Nanobody mutations at a surface of Stenotrophomonas cellulose synthase

The surface this nanobody covered on cellulose synthase from Stenotrophomonas was a largely hydrophobic patch where helices, strands and loops met, with a glutamate and an arginine among the nonpolar residues. All structures and effects on binding described here were computed, and none was measured.

Target sequence, possibly a single domain: MAAEFDQALPEEESARLMARIGQRFADAHALPPVATVEALQAAVNAVWADCEWGWAAFEERPDQLRIVHAASPLAAALGGGRWHHGFLEGAYRHWLRGAGMLAVLDVRHLATGNRDVSIFGVGRVF

Starting nanobody (VHH): QVQLVESGGGVVQPGRSLRLSCAASGFTISFADMGWYRQAPGKQRELVARILALSGSTNYADSVKGRFTISRDNSKNTMYLQMNSLKPEDTAVYYCAAKYLTRSGEDKEHWGQGTQVTVSS

Structure prediction before any mutation:
């Protein structure tokens, strides 16, 4: 599906579509109410563990939160393209919005060169 | 259900210190903009201090700059106001407030019930 779709659409459009798919996935896997980043990480990881789609580490840093996603089979299944991170970006954005993240804050993929790990920044980007 | 519960107010002599706490539930304060406001008798409510989501960048009213410090402990989902060198003009009801995104996609501002601070000899 994704590989054929990528062939039919520009990479940016494919990433946006995957982000909407990720948003819908997160909506279908709503998290319980949480009060801390640590609890949010645990709730997210319960979903990932159930799907066997890897795991996430949330790292609080100056000026941003970072989400490190490891051991996801999505990279291999989606041909290792940039738009598999679109799915994860959309999912994390939706879950964080559900935790009260202000609209002015956003989730953006950070290019790393490492195929085994996807890193996302959360902050006031733009 | 969102709640903000202030504590730590009281009666103190001029020059002394107090620390106010605002315990939050129903949202994650790391992702919210938060602040302290105060309202003295016969006066309009005014901003005292603000702390921004994630970055923790702070702003203070000129009347308290250098004396008050806003902070938060994200692991306890709690915001604080350290008030040093208190003056009679700091006497007011102090409110914590948070701006966060609701599930309906609207930014909403929620207020605590307030805590009284009285500075008098």
């Amino acid at each position: 599906m994704a590989a054929e779709f990528d062939q039919a659409l520009p990479e940016e459009e494919s990433a946006r579509l995957m982000a909407r798919i990720g948003q819908r996935f997160a909506d279908a896997h709503a998290l319980p109410p949480v009060a801390t980043v640590e609890a949010l990480q645990a709730a997210v990881n319960a979903v990932w563990a159930d799907c066997e789609w890897g795991w996430a580490a949330f790292e609080e840093r100056p000026d941003q939160l970072r989400i490190v996603h490891a051991a996801s089979p999505l990279a291999a299944a989606l041909g290792g393209g940039r738009w598999h991170h679109g799915f994860l970006e959309g999912a994390y954005r939706h879950w964080l919005r559900g935790a009260g993240m202000l609209a002015v804050l956003d989730v953006r993929h950070l290019a790393t060169g490492n195929r085994d790990v996807s890193i996302f920044g959360v902050g006031r980007v733009f | 259900q969102v709640q903000l519960v202030e504590s730590g107010g009281g009666v103190v002599q001029p020059g002394r210190s107090l620390r106010l706490s605002c315990a939050a539930s129903g949202f994650t304060i790391s992702f919210a903009d938060m602040g302290w406001y105060r309202q003295a008798p016969g006066k309009q409510r005014e901003l005292v201090a603000r702390i921004l989501a994630l970055s923790g960048s702070t702003n203070y009213a000129d009347s308290v700059k250098g004396r008050f410090t806003i902070s938060r402990d994200n692991s306890k989902n709690t915001m604080y106001l350290q008030m040093n060198s208190l003056k009679p003009e700091d006497t007011a009801v102090y409110y914590c407030a948070a701006k966060y995104l609701t599930r309906s996609g609207e930014d909403k501002e929620h207020w605590g019930q307030g805590t009284q601070v009285t500075v008098s000899s």

Numbering is sequential along each chain and follows no antibody scheme. At the start, binder F31 in CDR1 sat among target L40, L65, L96, A99 and M101, while binder D33 formed a salt bridge with target R124. CDR2 lay against the target's strands, and CDR3 against the loop around target L102. Each mutant was made from, and compared with, the working design, meaning the best one so far.

1. K99I in CDR3 gave a poorer predicted binder. The lysine had only grazed target L102, whereas isoleucine packed against it. An added hydrophobic contact would ordinarily help, so the contacts did not explain the loss.

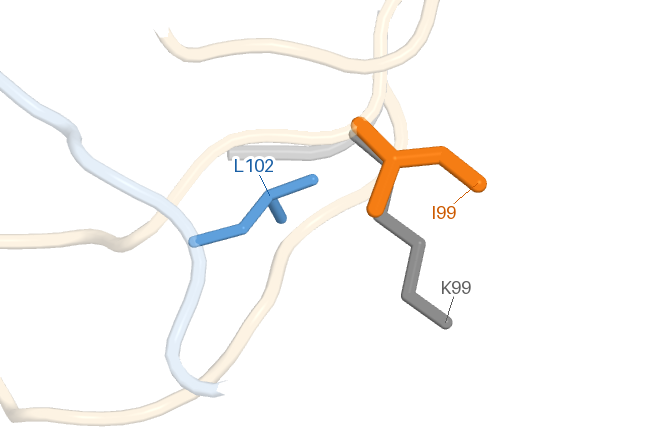
K99I beside target L102, with the old side chain in gray, the new one in orange and the target in blue. These views use one predicted model apiece and draw its polar contacts as dashes; the text follows the consensus of the predictions, so the two can differ.

2. With F31L in CDR1 and K99D in CDR3, predicted affinity fell sharply. The complex could not be modelled reliably. One mutation shrank the side chain in the target's hydrophobic cluster and the other reversed a charge near target L102, so either could have contributed.

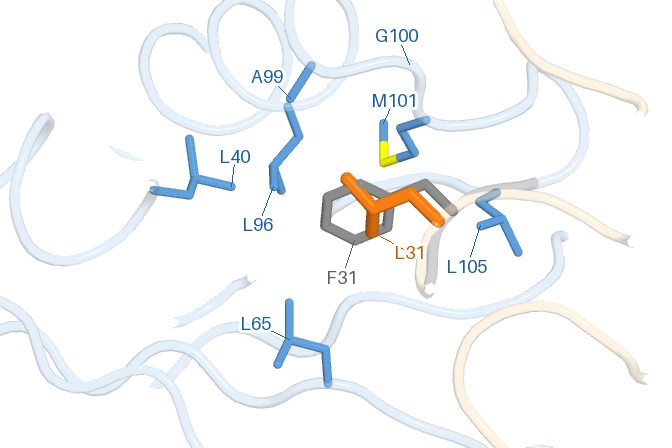
F31L among target L40, L65, L96, A99 and M101.

3. L52F in CDR2 left predicted affinity about the same and was not kept. Leucine had rested against target R124, while phenylalanine found no consistent partner. That packing therefore seemed to contribute little.

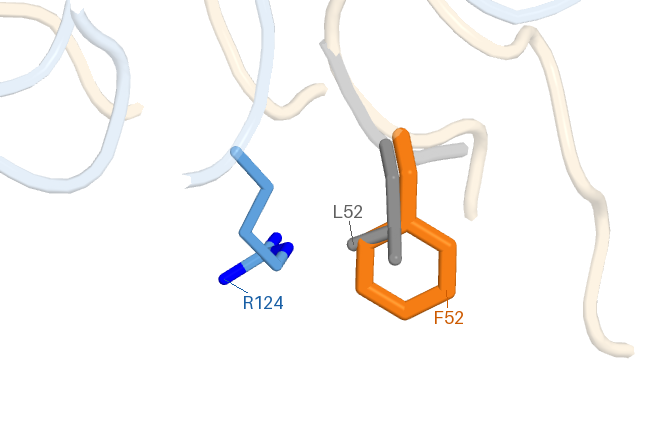
L52F with target R124.

4. T28R in CDR1 was computed to be highly unfavorable. Threonine had lain against target A35 and T36, with a main-chain hydrogen bond to target A99. The mutant had no dependable binding geometry, perhaps because a long, charged side chain suited this mostly nonpolar spot poorly.

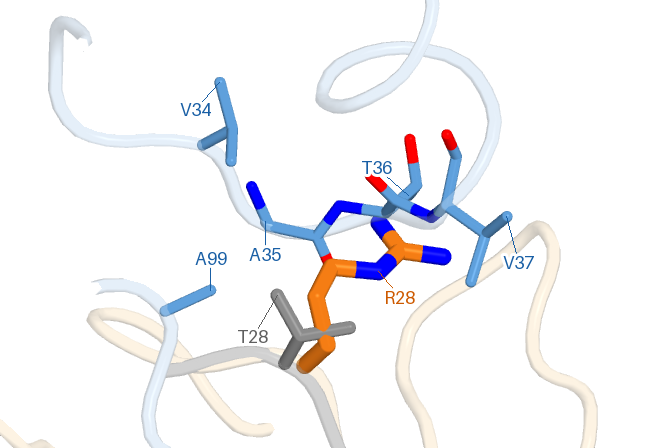
T28R overlaid on the working design's pose, with target V34, A35, T36, V37 and A99.

5. F31L paired with Y100N in CDR3 made little difference to predicted binding, and neither was retained. Leucine kept the backbone hydrogen bond to target L102 but packed only on target M101, and asparagine settled against target G100. Contacts also shifted elsewhere, including a new hydrogen bond from binder D107 to the backbone of target A103, which may have offset the lost ring. This cast suspicion on K99D in mutant 2, although F31L was never tested alone.

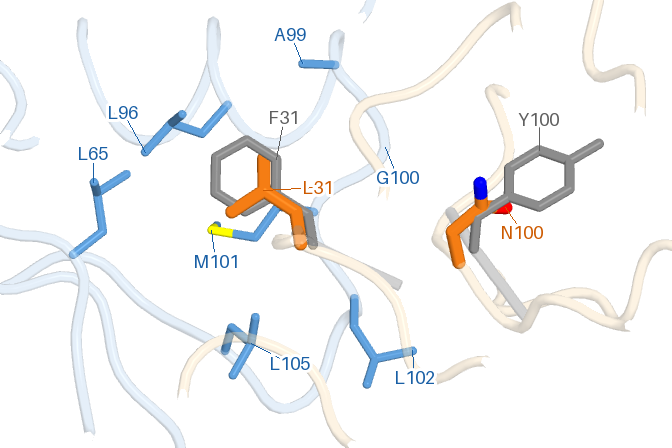
F31L and Y100N with target L65, L96, G100, M101 and L102.

6. F27D in CDR1 was predicted to destabilize the complex severely. The phenylalanine had only brushed target V34, A35 and A99, yet the mutant could not be placed with confidence. An aromatic residue here often supports the fold of CDR1, a job that aspartate would probably do badly.

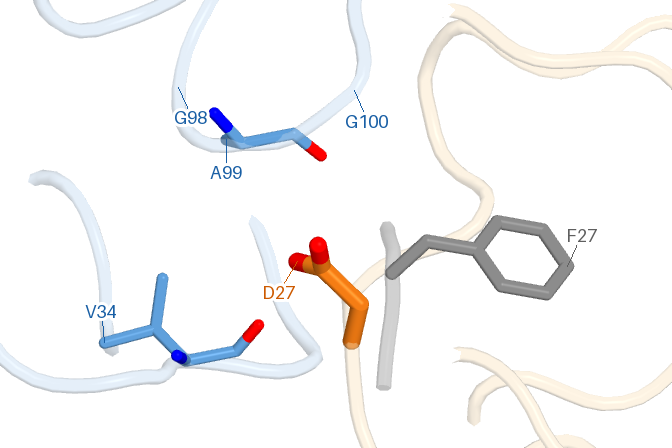
F27D superimposed on the working design's pose, near target V34, G98, A99 and G100.

7. L101M in CDR3 raised predicted affinity and entered the working design. Methionine preserved the packing on target R97 and G100 and the backbone hydrogen bond to G100, while exchanging contact with target M101 for L102 and A103. Binder D107 also gained a hydrogen bond to the backbone of target A103. The flexible, unbranched side chain probably followed this loop better than leucine had.

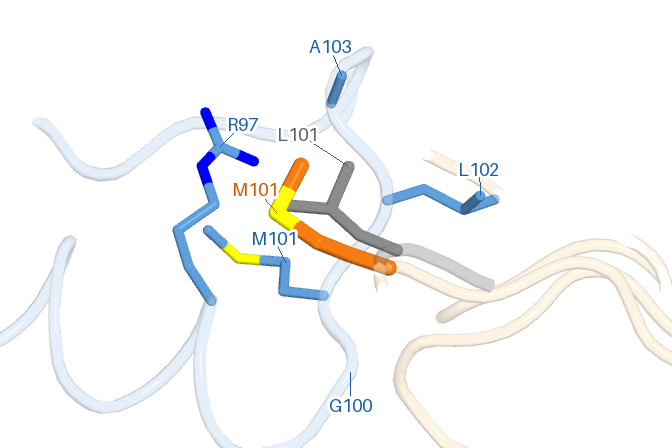
L101M with target R97, G100, M101, L102 and A103.

8. T28I in CDR1 was computed to be roughly neutral, so the working design kept threonine. Isoleucine added packing on target V34, V37, L40 and A99, but lacked the hydroxyl that, in this background, hydrogen-bonded to the backbone of target V34. The gain and loss may have cancelled.

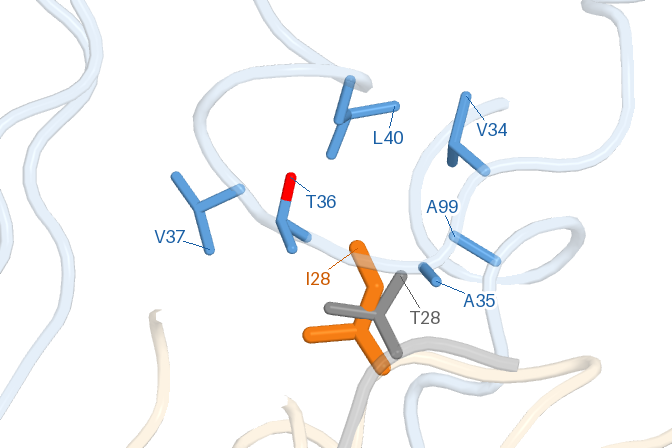
T28I with target V34, A35, T36, V37, L40 and A99.

9. D107W in CDR3 produced a much poorer predicted binder. Tryptophan still lay against target L102, but the hydrogen bond to the target A103 backbone disappeared. Binder K99 also lost its packing on target L102, as did binder M101 on target G100. The bulky ring apparently cost a polar interaction and disturbed its neighbors.

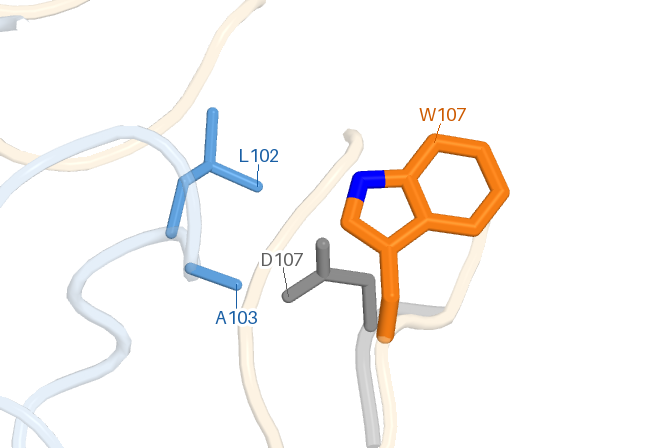
D107W beside target L102 and A103.

10. A53V in CDR2 was predicted to impair binding greatly. Alanine had made glancing contact with target L102, L105 and R124, and no reliable arrangement emerged with valine. There may have been no room for two more methyl groups so close to the backbone.

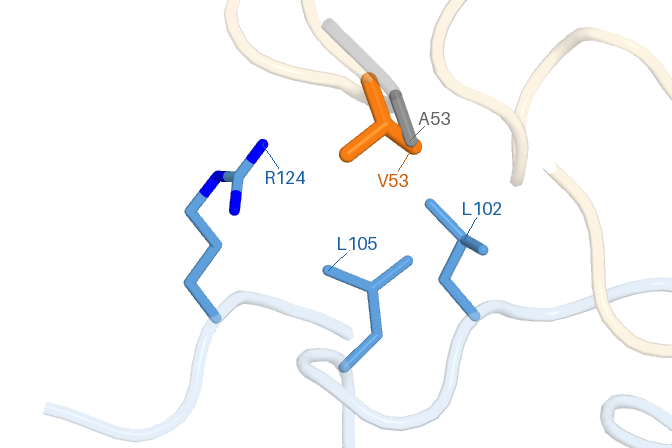
A53V with target L102, L105 and R124.

11. Combining I29E in CDR1 with L52I in CDR2 sent predicted affinity steeply down. Binder I29 had scarcely reached target A35, L52 had leaned on target R124, and the mutant's placement was uncertain. Since position 52 had tolerated phenylalanine, the new charge in CDR1 was a plausible cause, but the two effects were not separated.

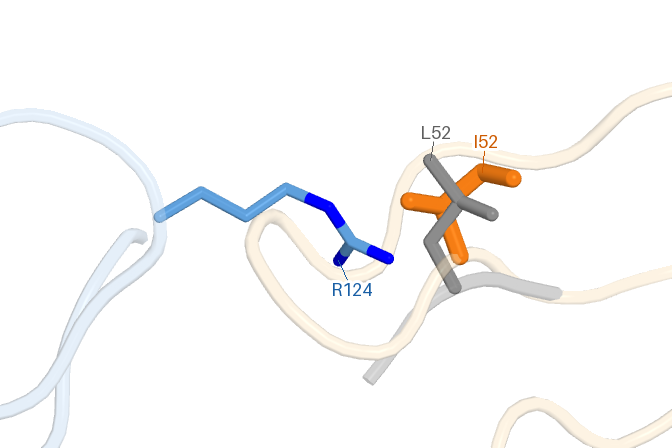
L52I overlaid on the working design's pose, next to target R124.

12. A32L in CDR1 together with A53W in CDR2 was computed to be very unfavorable. Both alanines had lightly touched target L102, and the enlarged pair yielded no trustworthy model of the complex. Crowding would fit the A53V result, though neither mutation could be blamed individually.

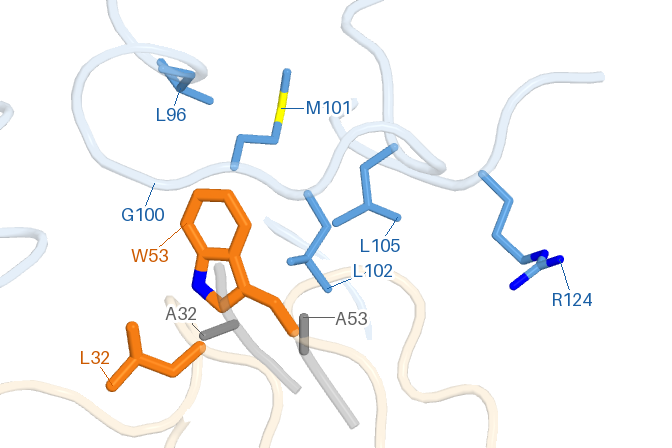
A32L and A53W with target L96, M101, L102, L105 and R124.

13. A32G in CDR1 and L54I in CDR2 were together predicted to stabilize the complex, and both were carried forward. Glycine, like alanine, only skimmed target L102. Isoleucine kept the packing on target L105 and V122 and added Q64, while binder L52 lost its packing on target R124. A closer fit to the strands or extra backbone freedom in CDR1 could have been responsible, so the credit stayed with the pair.

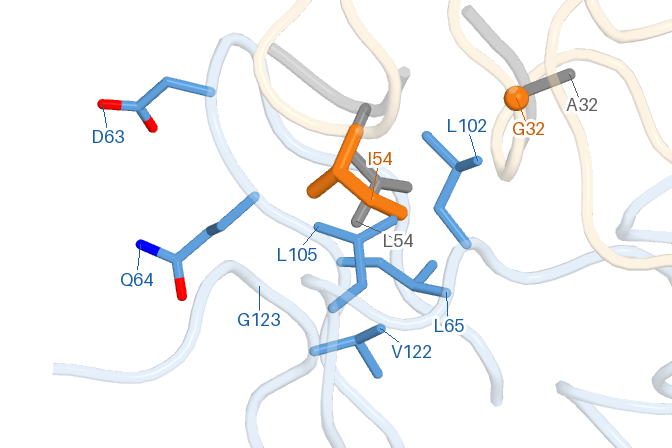
A32G and L54I with target Q64, L65, L102, L105 and V122.

14. After F27M in CDR1, predicted affinity dropped a long way. Methionine retained faint contacts with target V34 and A35 and lost those with A99 and G100. Such small changes hardly explained the result. Taken with F27D, it suggested that the ring itself mattered, possibly for loop shape, and that hydrophobicity alone was insufficient.

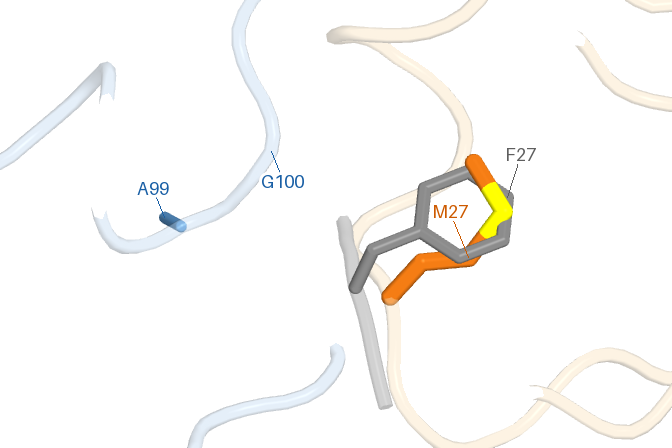
F27M near target A99 and G100.

15. T28I, tried on the updated working design, was predicted to improve binding and was kept. Isoleucine again covered target V34 through V37, L40 and A99 and preserved the backbone hydrogen bond to A99, while binder F31 gained packing on target V37 and G100. The threonine it replaced had no hydrogen bond to target V34 this time, so the extra packing may have come more cheaply than in mutant 8.

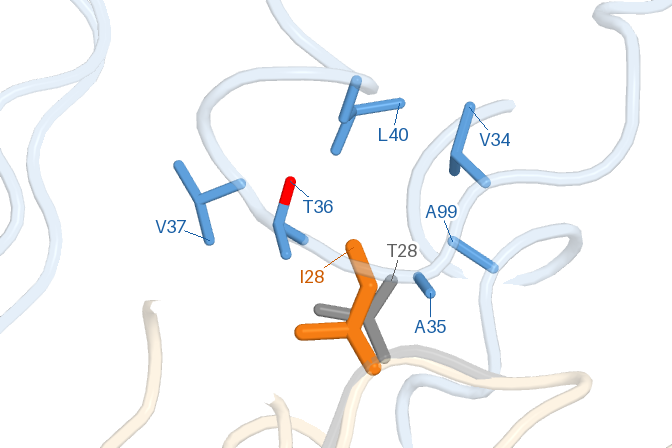
T28I among target V34, A35, T36, V37, L40 and A99.

16. D107L in CDR3 lowered predicted affinity. Leucine could not hydrogen-bond to target A103 and hardly reached target L102. Binder I28 also lost its hold on target A99, and binder N77 its packing on target A35. New contacts, including a hydrogen bond from binder S30 to target E60, evidently did not compensate. As with tryptophan, losing the aspartate's polar contact was a likely cause.

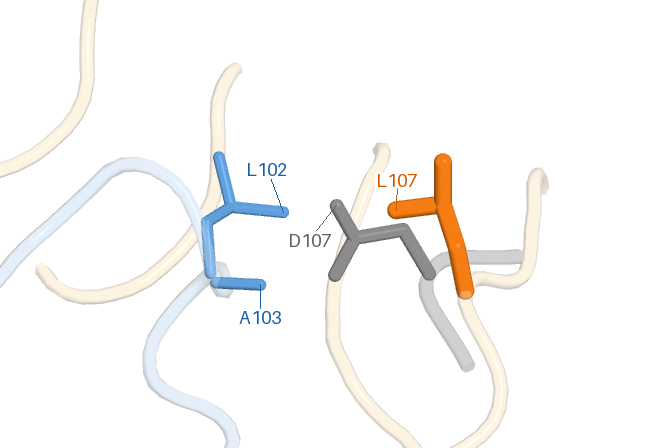
D107L beside target L102 and A103.

17. I54R in CDR2 was predicted to destabilize the complex strongly. Arginine formed a salt bridge with target E60 and a hydrogen bond to the backbone of target Q64. It still packed on target L65 and L105 but no longer on Q64 or V122, and binder F31 lost packing on target V37 and G100. The polar gains probably did not repay the lost packing and the cost of stripping water from a charge.

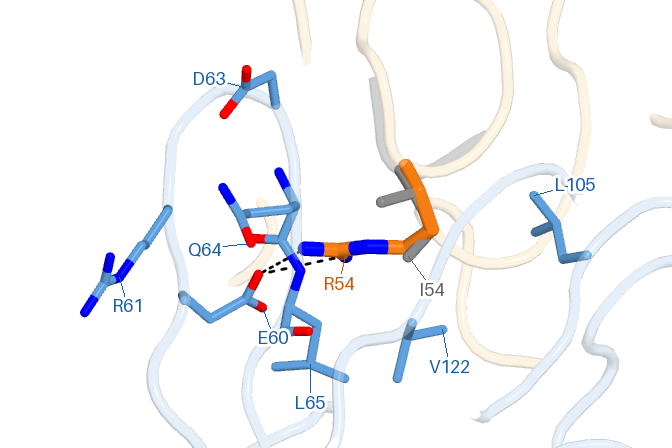
I54R with target E60, Q64, L65, L105 and V122.

The best design overall was mutant 15, which carried T28I, A32G, L54I and L101M. It was a far better predicted binder than the start, and its interface was modelled with confidence.

Final sequence: QVQLVESGGGVVQPGRSLRLSCAASGFIISFGDMGWYRQAPGKQRELVARILAISGSTNYADSVKGRFTISRDNSKNTMYLQMNSLKPEDTAVYYCAAKYMTRSGEDKEHWGQGTQVTVSS

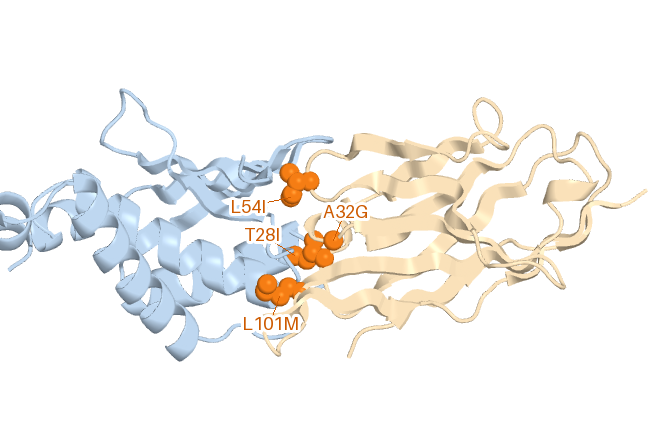
The whole final complex, with the target in pale blue, the binder in pale orange and the side chains that differ from the start as orange spheres.

Overall, the predictions favored a binder that covered the target's nonpolar residues with closely fitting hydrophobic side chains and hydrogen-bonded to its backbone. Binder I28 covered the stretch around target V34 to L40, F31 occupied the cluster around target L65 and L96, and M101 followed the target loop from G100 to A103. Their backbones bonded to target A99, L102 and G100, respectively. On the strands, the preference was for a branched aliphatic residue at binder position 54, with isoleucine faring best in the company of G32.

Among polar residues, the predictions favored aspartate at binder position 107, bonded to the target A103 backbone, and lysine at 99. Binder D33, N74 and N77 made polar contacts with target R124, E60 and A35, respectively, but were never varied. The models also preferred phenylalanine at binder position 27 and small residues at 32 and 53, despite their sparse contacts. They argued against new charges at 27, 28 or 54, added bulk at 53, and hydrophobic replacements at 99 or 107, even where a substitution offered an extra contact.